Side-chain swaps in a minibinder against the damage-inducible protein DinB

The binder covered a largely helical surface of DinB from a Flavobacteriales bacterium, together with a neighbouring strand and several loops. This surface offered a group of histidines, scattered hydrophobic side chains and charges of both signs.

Target sequence: MKHLVHQFAAYDLWANTRVVERLQREPEAVLDRYVKSSFPSLRKTIMHIRDADHVWYTRIFGEPDLAMDPGIGSLLHISAALHDKVLPLDGPQLNRQVDYANTKGQRFVQPCWQLLTHCFNHASYHRGQLITLLHQLDLGEVPNTDLVAYQRLLLPGK

Starting minibinder, 71 residues: QDDFDFDDYDSDFDFEIELEYVARKYYDLFKKVKTEEEAKKLAKKLDPQNFYLYMKAYYMIKNGDLDDFNQ

A model of the two together, with the target as the first chain:
């Protein structure tokens, strides 16, 4: 379990870096161009990943020491902060029961590893949407964000 | 049904609904806040586990994104 969660966190940072760097090459107007989807633009889709990561970070670890930043690069700030928080966690810490409430007062108790894997899986879900949006906007140079592509970088002799 | 089909439930809609709930509930309070530091103290007092959503609500209110909303 520990190796899975640690690798998932490292992968998440790597994959988010690839999509942020790709989108930063576009003019601001392109990031805001309307596309009918779950979120109506590239910017709103990638910023949703950032916002969800902040919400879960705060519920699990408390407030991160990060300034509010409207740029899409702020996804990498929270991604790095999540990675830094996950990296030292051992098995008992990953099995810690997190007691949290949503803003409507509904309460939940879940092990830390479940909330962390939700964050990383949620980001993968929306990165898939970003790839589709890049195609629908006729934008090239679509980044490879496959988990196995990351895992192959870790193989010996790299 | 009179809301989402739970078979196709998207948890991202809960996040947006939660944000809207906070912004509506605390509109008048956050509208009066003069500085970001005051907003942080208020958000921590009200709901520290959801600090980020409260700060997003504060910025939405200060940017005027919800001014028609309070009518």
């Amino acid at each position: 379990m520990k190796h899975l969660v640690h690798q998932f966190a490292a992968y998440d940072l790597w994959a988010n870096t690839r999509v942020v760097e790709r989108l930063q090459r576009e003019p601001e107007a392109v990031l805001d161009r309307y596309v009918k989807s779950s979120f109506p633009s590239l910017r709103k889709t990638i910023m949703h990943i950032r916002d969800a990561d902040h919400v879960w970070y705060t519920r699990i670890f408390g407030e991160p020491d990060l300034a509010m930043d409207p740029g899409i690069g702020s996804l990498l700030h929270i991604s790095a902060a999540l990675h830094d928080k996950v990296l030292p966690l051992d098995g008992p810490q990953l099995n810690r029961q997190v007691d949290y409430a949503n803003t409507k007062g509904q309460r939940f108790v879940q092990p830390c590893w479940q909330l962390l894997t939700h964050c990383f899986n949620h980001a993968s879900y929306h990165r898939g949407q970003l790839i589709t949006l890049l195609h629908q906007l006729d934008l090239g140079e679509v980044p490879n964000t496959d988990l196995v592509a990351y895992q192959r970088l870790l193989l010996p002799g790299k | 049904q009179d809301d989402f089909d739970f078979d196709d439930y998207d948890s991202d809609f809960d996040f947006e609904i939660e944000l809207e709930y906070v912004a509506r509930k605390y509109y008048d309070l956050f509208k009066k806040v003069k500085t970001e530091e005051e907003a942080k103290k208020l958000a921590k007092k009200l709901d520290p586990q959801n600090f980020y959503l409260y700060m997003k609500a504060y910025y939405m209110i200060k940017n005027g994104d919800l001014d028609d909303f309070n009518q």

At the outset, binder D12 reached from a loop to target H48, H122 and H126. The binder's first helix ran from target H48 and V55 to T103, its second touched E63, and its third lay over D51, V55 and M68. All structures and changes in binding were computed by a model that assessed predicted interfaces, and none was measured. Each variant was made from, and compared with, the best design up to that point, called the reference.

1. Swapping Y to W at position 58 left performance in silico about level, and the starting design remained the reference. Neither ring, on the binder's third helix, made steady contact with the target, so the larger one apparently had nothing more to bury.

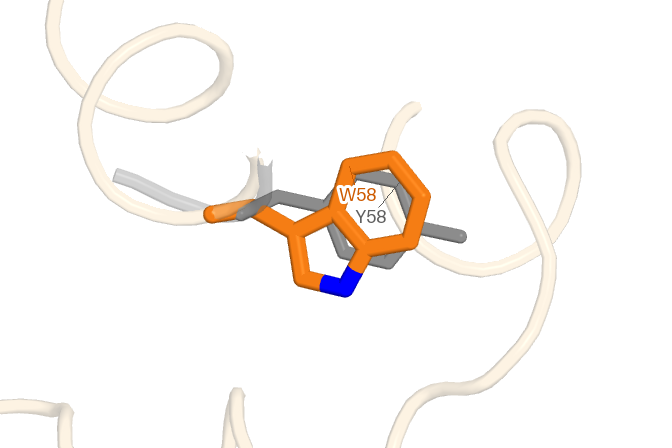
Y to W at position 58, with the old side chain gray and the new one orange; target residues, blue in other close-ups, are too distant to be drawn. In every panel, a dashed line is a polar contact in that particular model; the text goes by what most predictions agree on, which may be fewer bonds.

2. With E to W at position 16, the variant outperformed the reference in silico and replaced it. The glutamate, in the first helix, had only grazed target F39 and H48, whereas tryptophan packed against F39, an aromatic pairing that plausibly explained the gain. Among other adjustments, binder D10 and S11 settled against target S38 and Y125, and binder K56 was no longer close to the like charge of target R50.

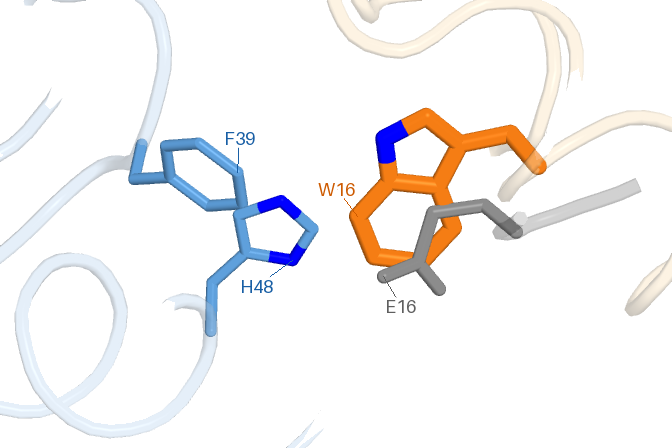
E to W at position 16, beside target F39 and H48.

3. The variant carrying M to R at position 55 underperformed by a wide margin in silico and was discarded. Methionine at this third-helix site had no steady target partner, while arginine lay against target M68. That hydrophobic neighbour offered nothing to balance a positive charge, and binder K56 again approached target R50, so unfavourable electrostatics may have outweighed the added contact.

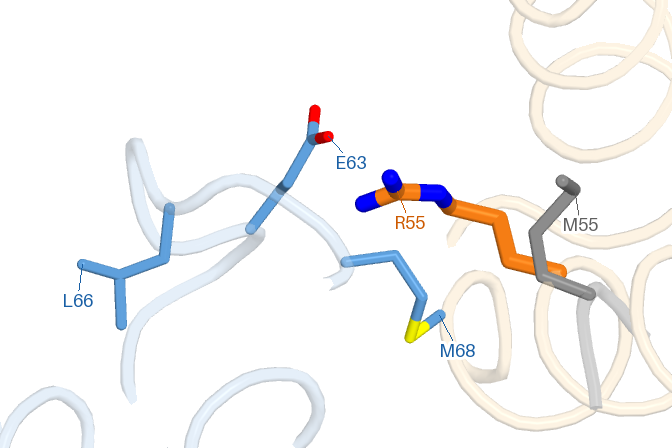
M to R at position 55, with target E63, L66 and M68.

4. Y to R at position 54 underperformed heavily in silico and was not kept. The tyrosine, in the third helix, had merely brushed target T103, yet the variant could not be placed reliably on the target. So slight a contact did not explain the loss; the ring may have supported the binder's own fold.

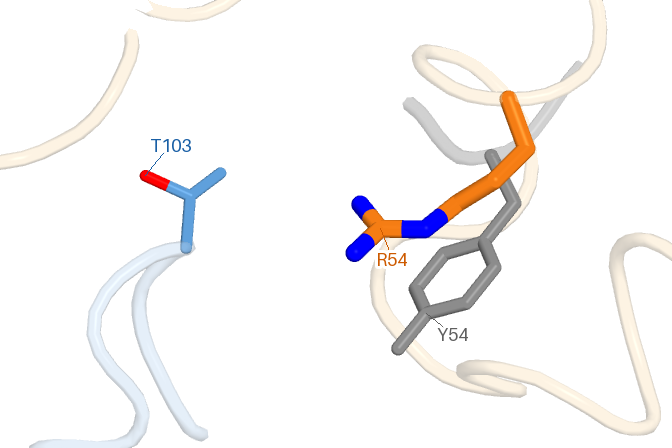
Y to R at position 54, near target T103.

5. The swap of K to R at position 44 outperformed the reference in silico and was carried forward alongside W16. Both residues formed a salt bridge from the second helix to target E63. Arginine's flat guanidinium group can engage a carboxylate with better geometry, a possible reason for the gain, although the contacts themselves were unchanged.

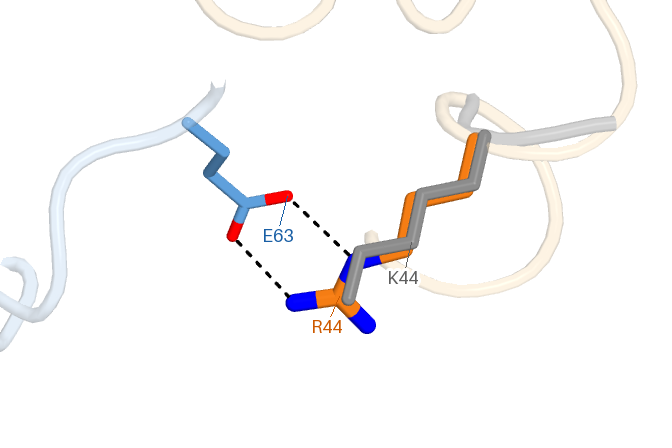
K to R at position 44, with target E63.

6. Changing L to R at position 53 gave a variant that greatly underperformed in silico, so leucine stayed. It had packed from the third helix against target V55 and T103, and with arginine no dependable binding arrangement emerged. A long, charged side chain probably could not be accommodated against those methyl-bearing residues.

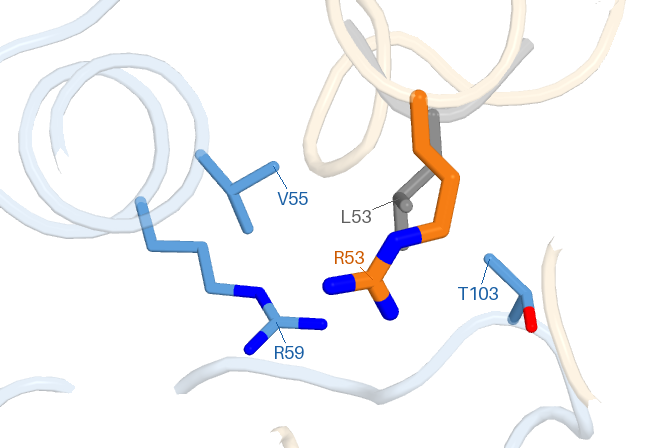
L to R at position 53, among target V55, R59 and T103.

7. D to E at position 7 performed on a par with the reference in silico and was not adopted. Neither acid held a steady target contact from this part of the N-terminal loop. Binder D12 gained packing against target H122, without evident benefit.

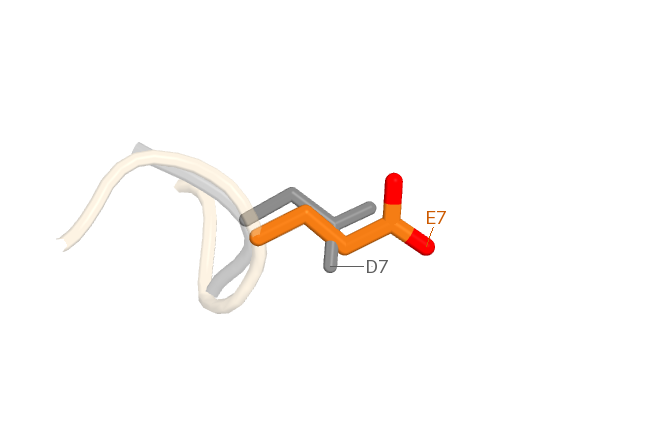
D to E at position 7, with no target residue near enough to draw.

8. Little changed in silico with F to D at position 6, and the reference stood. This loop residue had no lasting target partner in either form, which probably explained why so different a side chain was tolerated. Binder D12 again picked up packing against target H122.

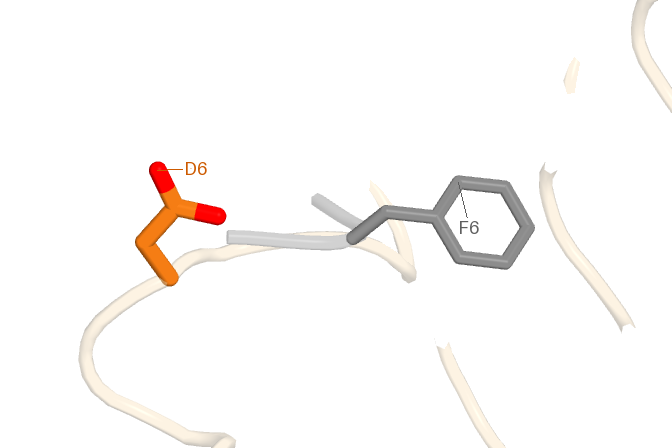
F to D at position 6, with the old binder laid onto the new pose and no target residue in range.

9. The variant with E to A at position 36 roughly matched the reference in silico and was set aside. Glutamate, in the second helix, had touched target M68 only lightly, and alanine made no steady contact. That light touch seemed dispensable.

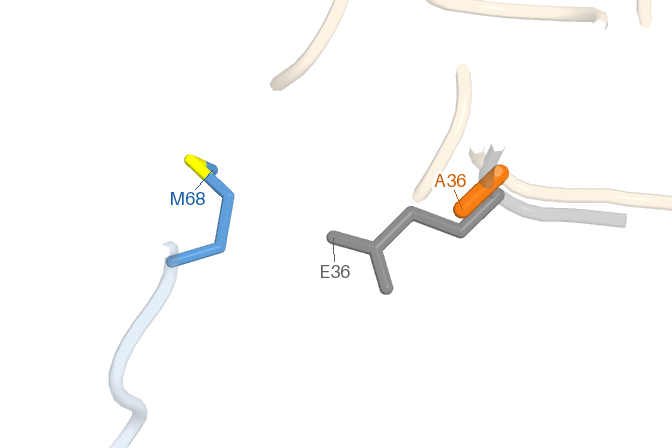
E to A at position 36, near target M68.

10. K to E at position 56 underperformed severely in silico and was rejected. The lysine, in the third helix, had lain against target D51 and formed a salt bridge with it. Glutamate put a negative charge beside that same acid, presumably turning attraction into repulsion, and binder Y52 also lost its packing against target V55.

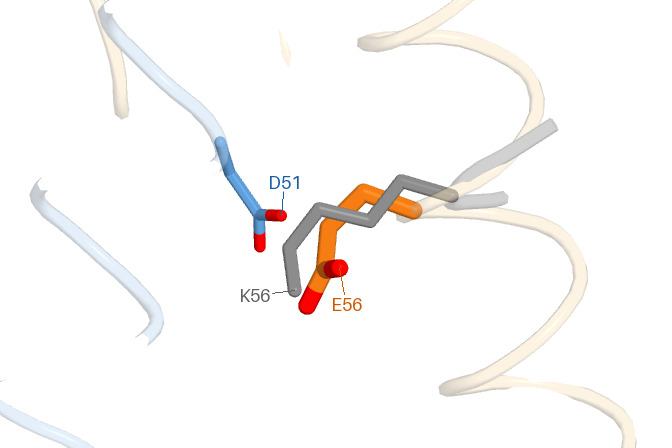
K to E at position 56, with target D51.

11. With E to L at position 36, the variant underperformed in silico, and glutamate was retained. Leucine gave up the glancing contact with target M68, but alanine had done so without penalty. The contacts therefore did not explain the result, though a bulky hydrophobic group may have been poorly suited to this spot on the second helix.

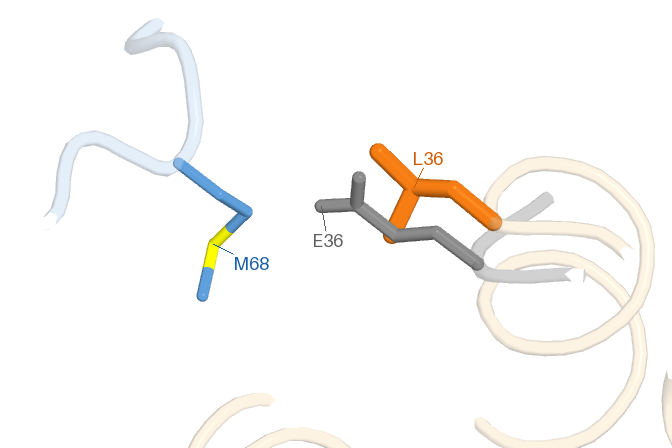
E to L at position 36, near target M68.

12. Swapping E to D at position 18 underperformed in silico and left the reference in place. From the first helix, glutamate had formed a salt bridge with target R59, packed against N102 and T103, and made hydrogen bonds with T103 involving the backbone. Aspartate kept all of these and added a hydrogen bond to T103. With no contact lost, the cost may have come from its shorter reach or lower helix propensity.

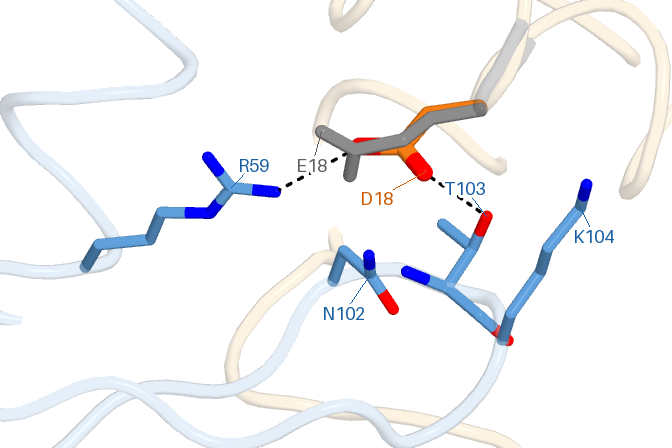
E to D at position 18, with target R59, N102, T103 and K104.

13. The variant bearing F to E at position 15 markedly underperformed in silico and was dropped. The first-helix phenylalanine had rested on target H48, D51 and V55; glutamate instead hydrogen-bonded to target W56, and the binder shifted. Binder F13 gained packing against target Y125 and H126, but binder D12 lost its hold on H48, and D10 its hydrogen bond to S38. An acid was probably ill suited to a site lined by valine and aspartate.

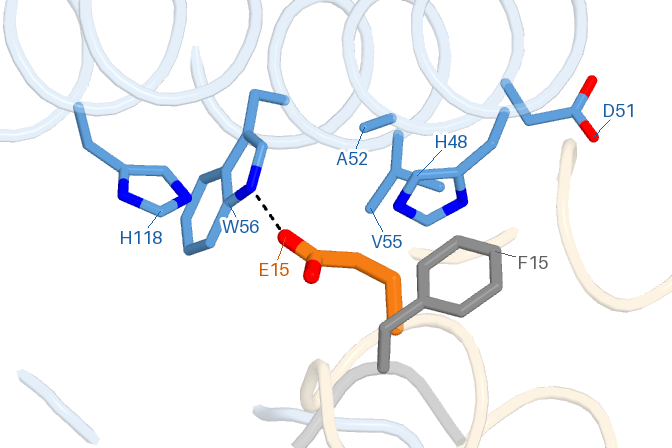
F to E at position 15, among target H48, D51, V55 and W56.

14. Y to I at position 21 came out about even with the reference in silico and was not taken up. Both side chains packed from the first helix against target T103 and K104, suggesting that a ring was not required. Contacts gained nearby, including a salt bridge from binder D14 to target K104, came with the loss of packing between binder L53 and target T103.

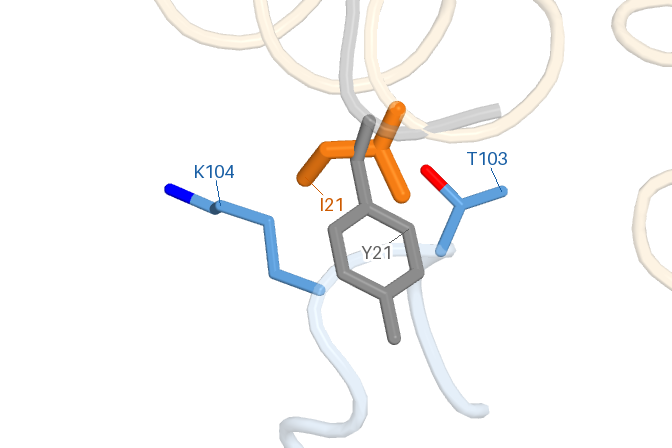
Y to I at position 21, beside target T103 and K104.

15. A variant combining E to K at position 18 with F to E at position 51 underperformed drastically in silico, and neither swap was kept. Its placement on the target was uncertain. In the reference, binder E18 had paired with target R59, and binder F51, in the third helix, had leaned on target E63. Each swap could have brought like charges together, but their effects could not be separated.

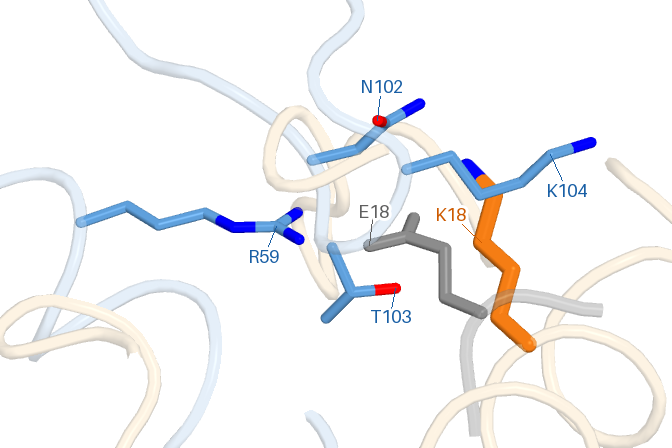
E to K at position 18, with the variant laid onto the earlier design's pose beside target R59, N102, T103 and K104.

16. Together, I to G at position 17 and Y to W at position 58 outperformed the reference in silico, and both entered the new reference. Position 17, in the first helix, skimmed target K104 before and after, while position 58 still had no steady partner, so the contacts offered no explanation. W58 alone had been neutral in the starting design, which hinted at a role for glycine, but G17 was never tested by itself.

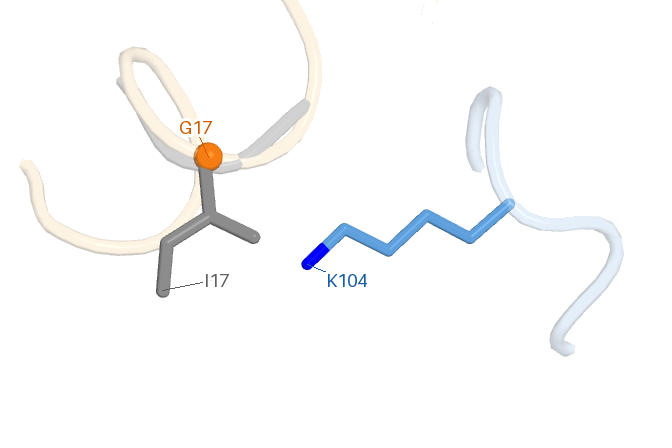
I to G at position 17, near target K104.

17. E to Q at position 18 underperformed by a large margin in silico and was not retained. Glutamine preserved the contacts with target N102 and T103, but the salt bridge to R59 became a hydrogen bond, and binder K56 drew near target R50. Because glutamine is almost the same size as glutamate, the result pointed to the importance of the negative charge.

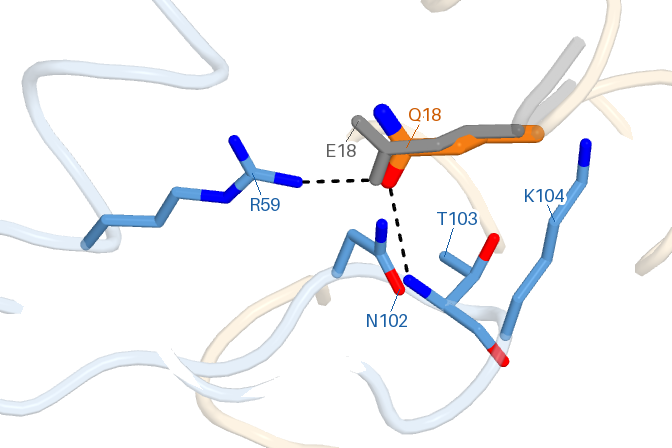
E to Q at position 18, with target R59, N102, T103 and K104.

18. After the swap of F to H at position 15, the variant underperformed in silico, so phenylalanine remained. Histidine kept contact with target V55 but left H48 and D51 for A52 and W56, hydrogen-bonding to the latter. The binder moved, and its D10 and S11 lost their contacts with target S38 and Y125. As with glutamate, a polar replacement appeared to unseat the binder, although keeping a ring may have limited the damage.

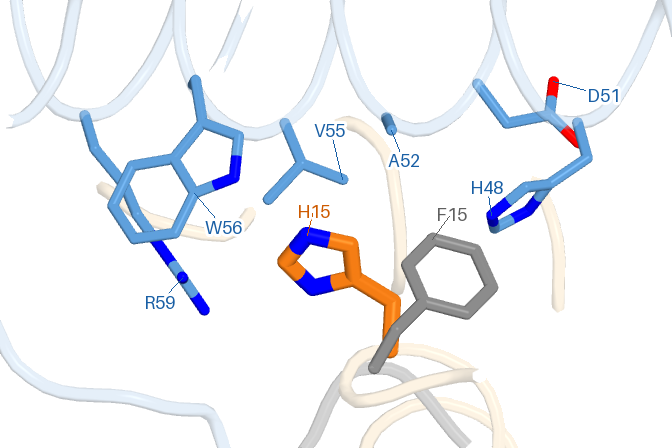
F to H at position 15, among target H48, D51, A52, V55 and W56.

19. S to T at position 11 made no appreciable difference in silico, and the reference was unchanged. The loop serine had packed against target Y125, whereas threonine only skirted S38, F39, Y125 and H126. Close packing at this position seemed to contribute little.

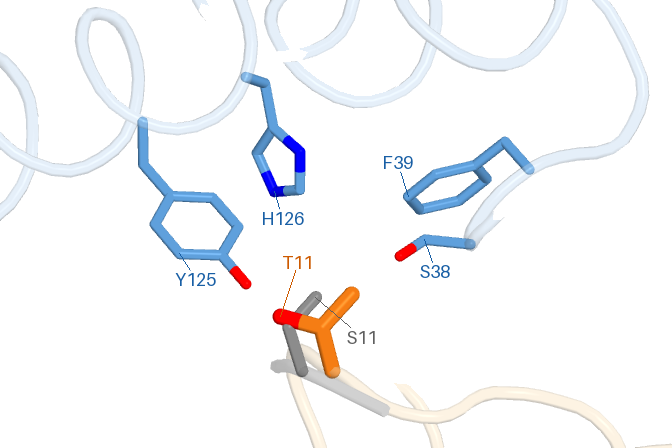
S to T at position 11, with target S38, F39, Y125 and H126.

The best design was variant 16, which far outperformed the starting design in silico and had a confidently predicted interface. It carried E to W at position 16, I to G at position 17, K to R at position 44 and Y to W at position 58.

Final sequence: QDDFDFDDYDSDFDFWGELEYVARKYYDLFKKVKTEEEAKKLARKLDPQNFYLYMKAWYMIKNGDLDDFNQ

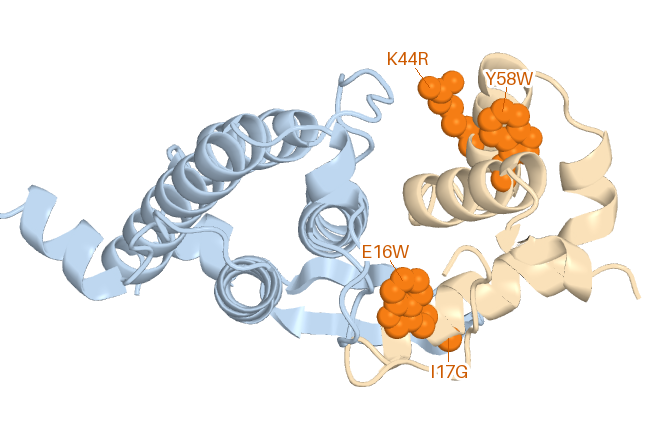
The whole final complex, with the target pale blue, the binder pale orange and the side chains that differ from the start as orange spheres.

Overall, the predictions favoured a binder that combined hydrophobic packing with matched charges. The preferred packing residues were phenylalanine at position 15 against target H48, D51 and V55, tryptophan at 16 against F39, and leucine at 53 against V55 and T103. The preferred charged residues were glutamate at 18 for target R59, lysine at 56 for D51, and arginine at 44 for E63; at position 18, both length and charge appeared to matter. Binder D12 hydrogen-bonded to the target's histidines, Q49 and N50 to its strand backbone, and Y52 to its R50 and D51, but these positions were never varied.

The predictions disfavoured removing or reversing a paired charge, polar residues at binder position 15, arginine at 53, 54 or 55, and leucine at 36. The single swaps tried at positions 6, 7, 11, 21 and 58 were tolerated without gain. An added contact was not enough by itself to improve predicted binding, which seemed to depend more on how well each side chain's charge and shape suited its surroundings.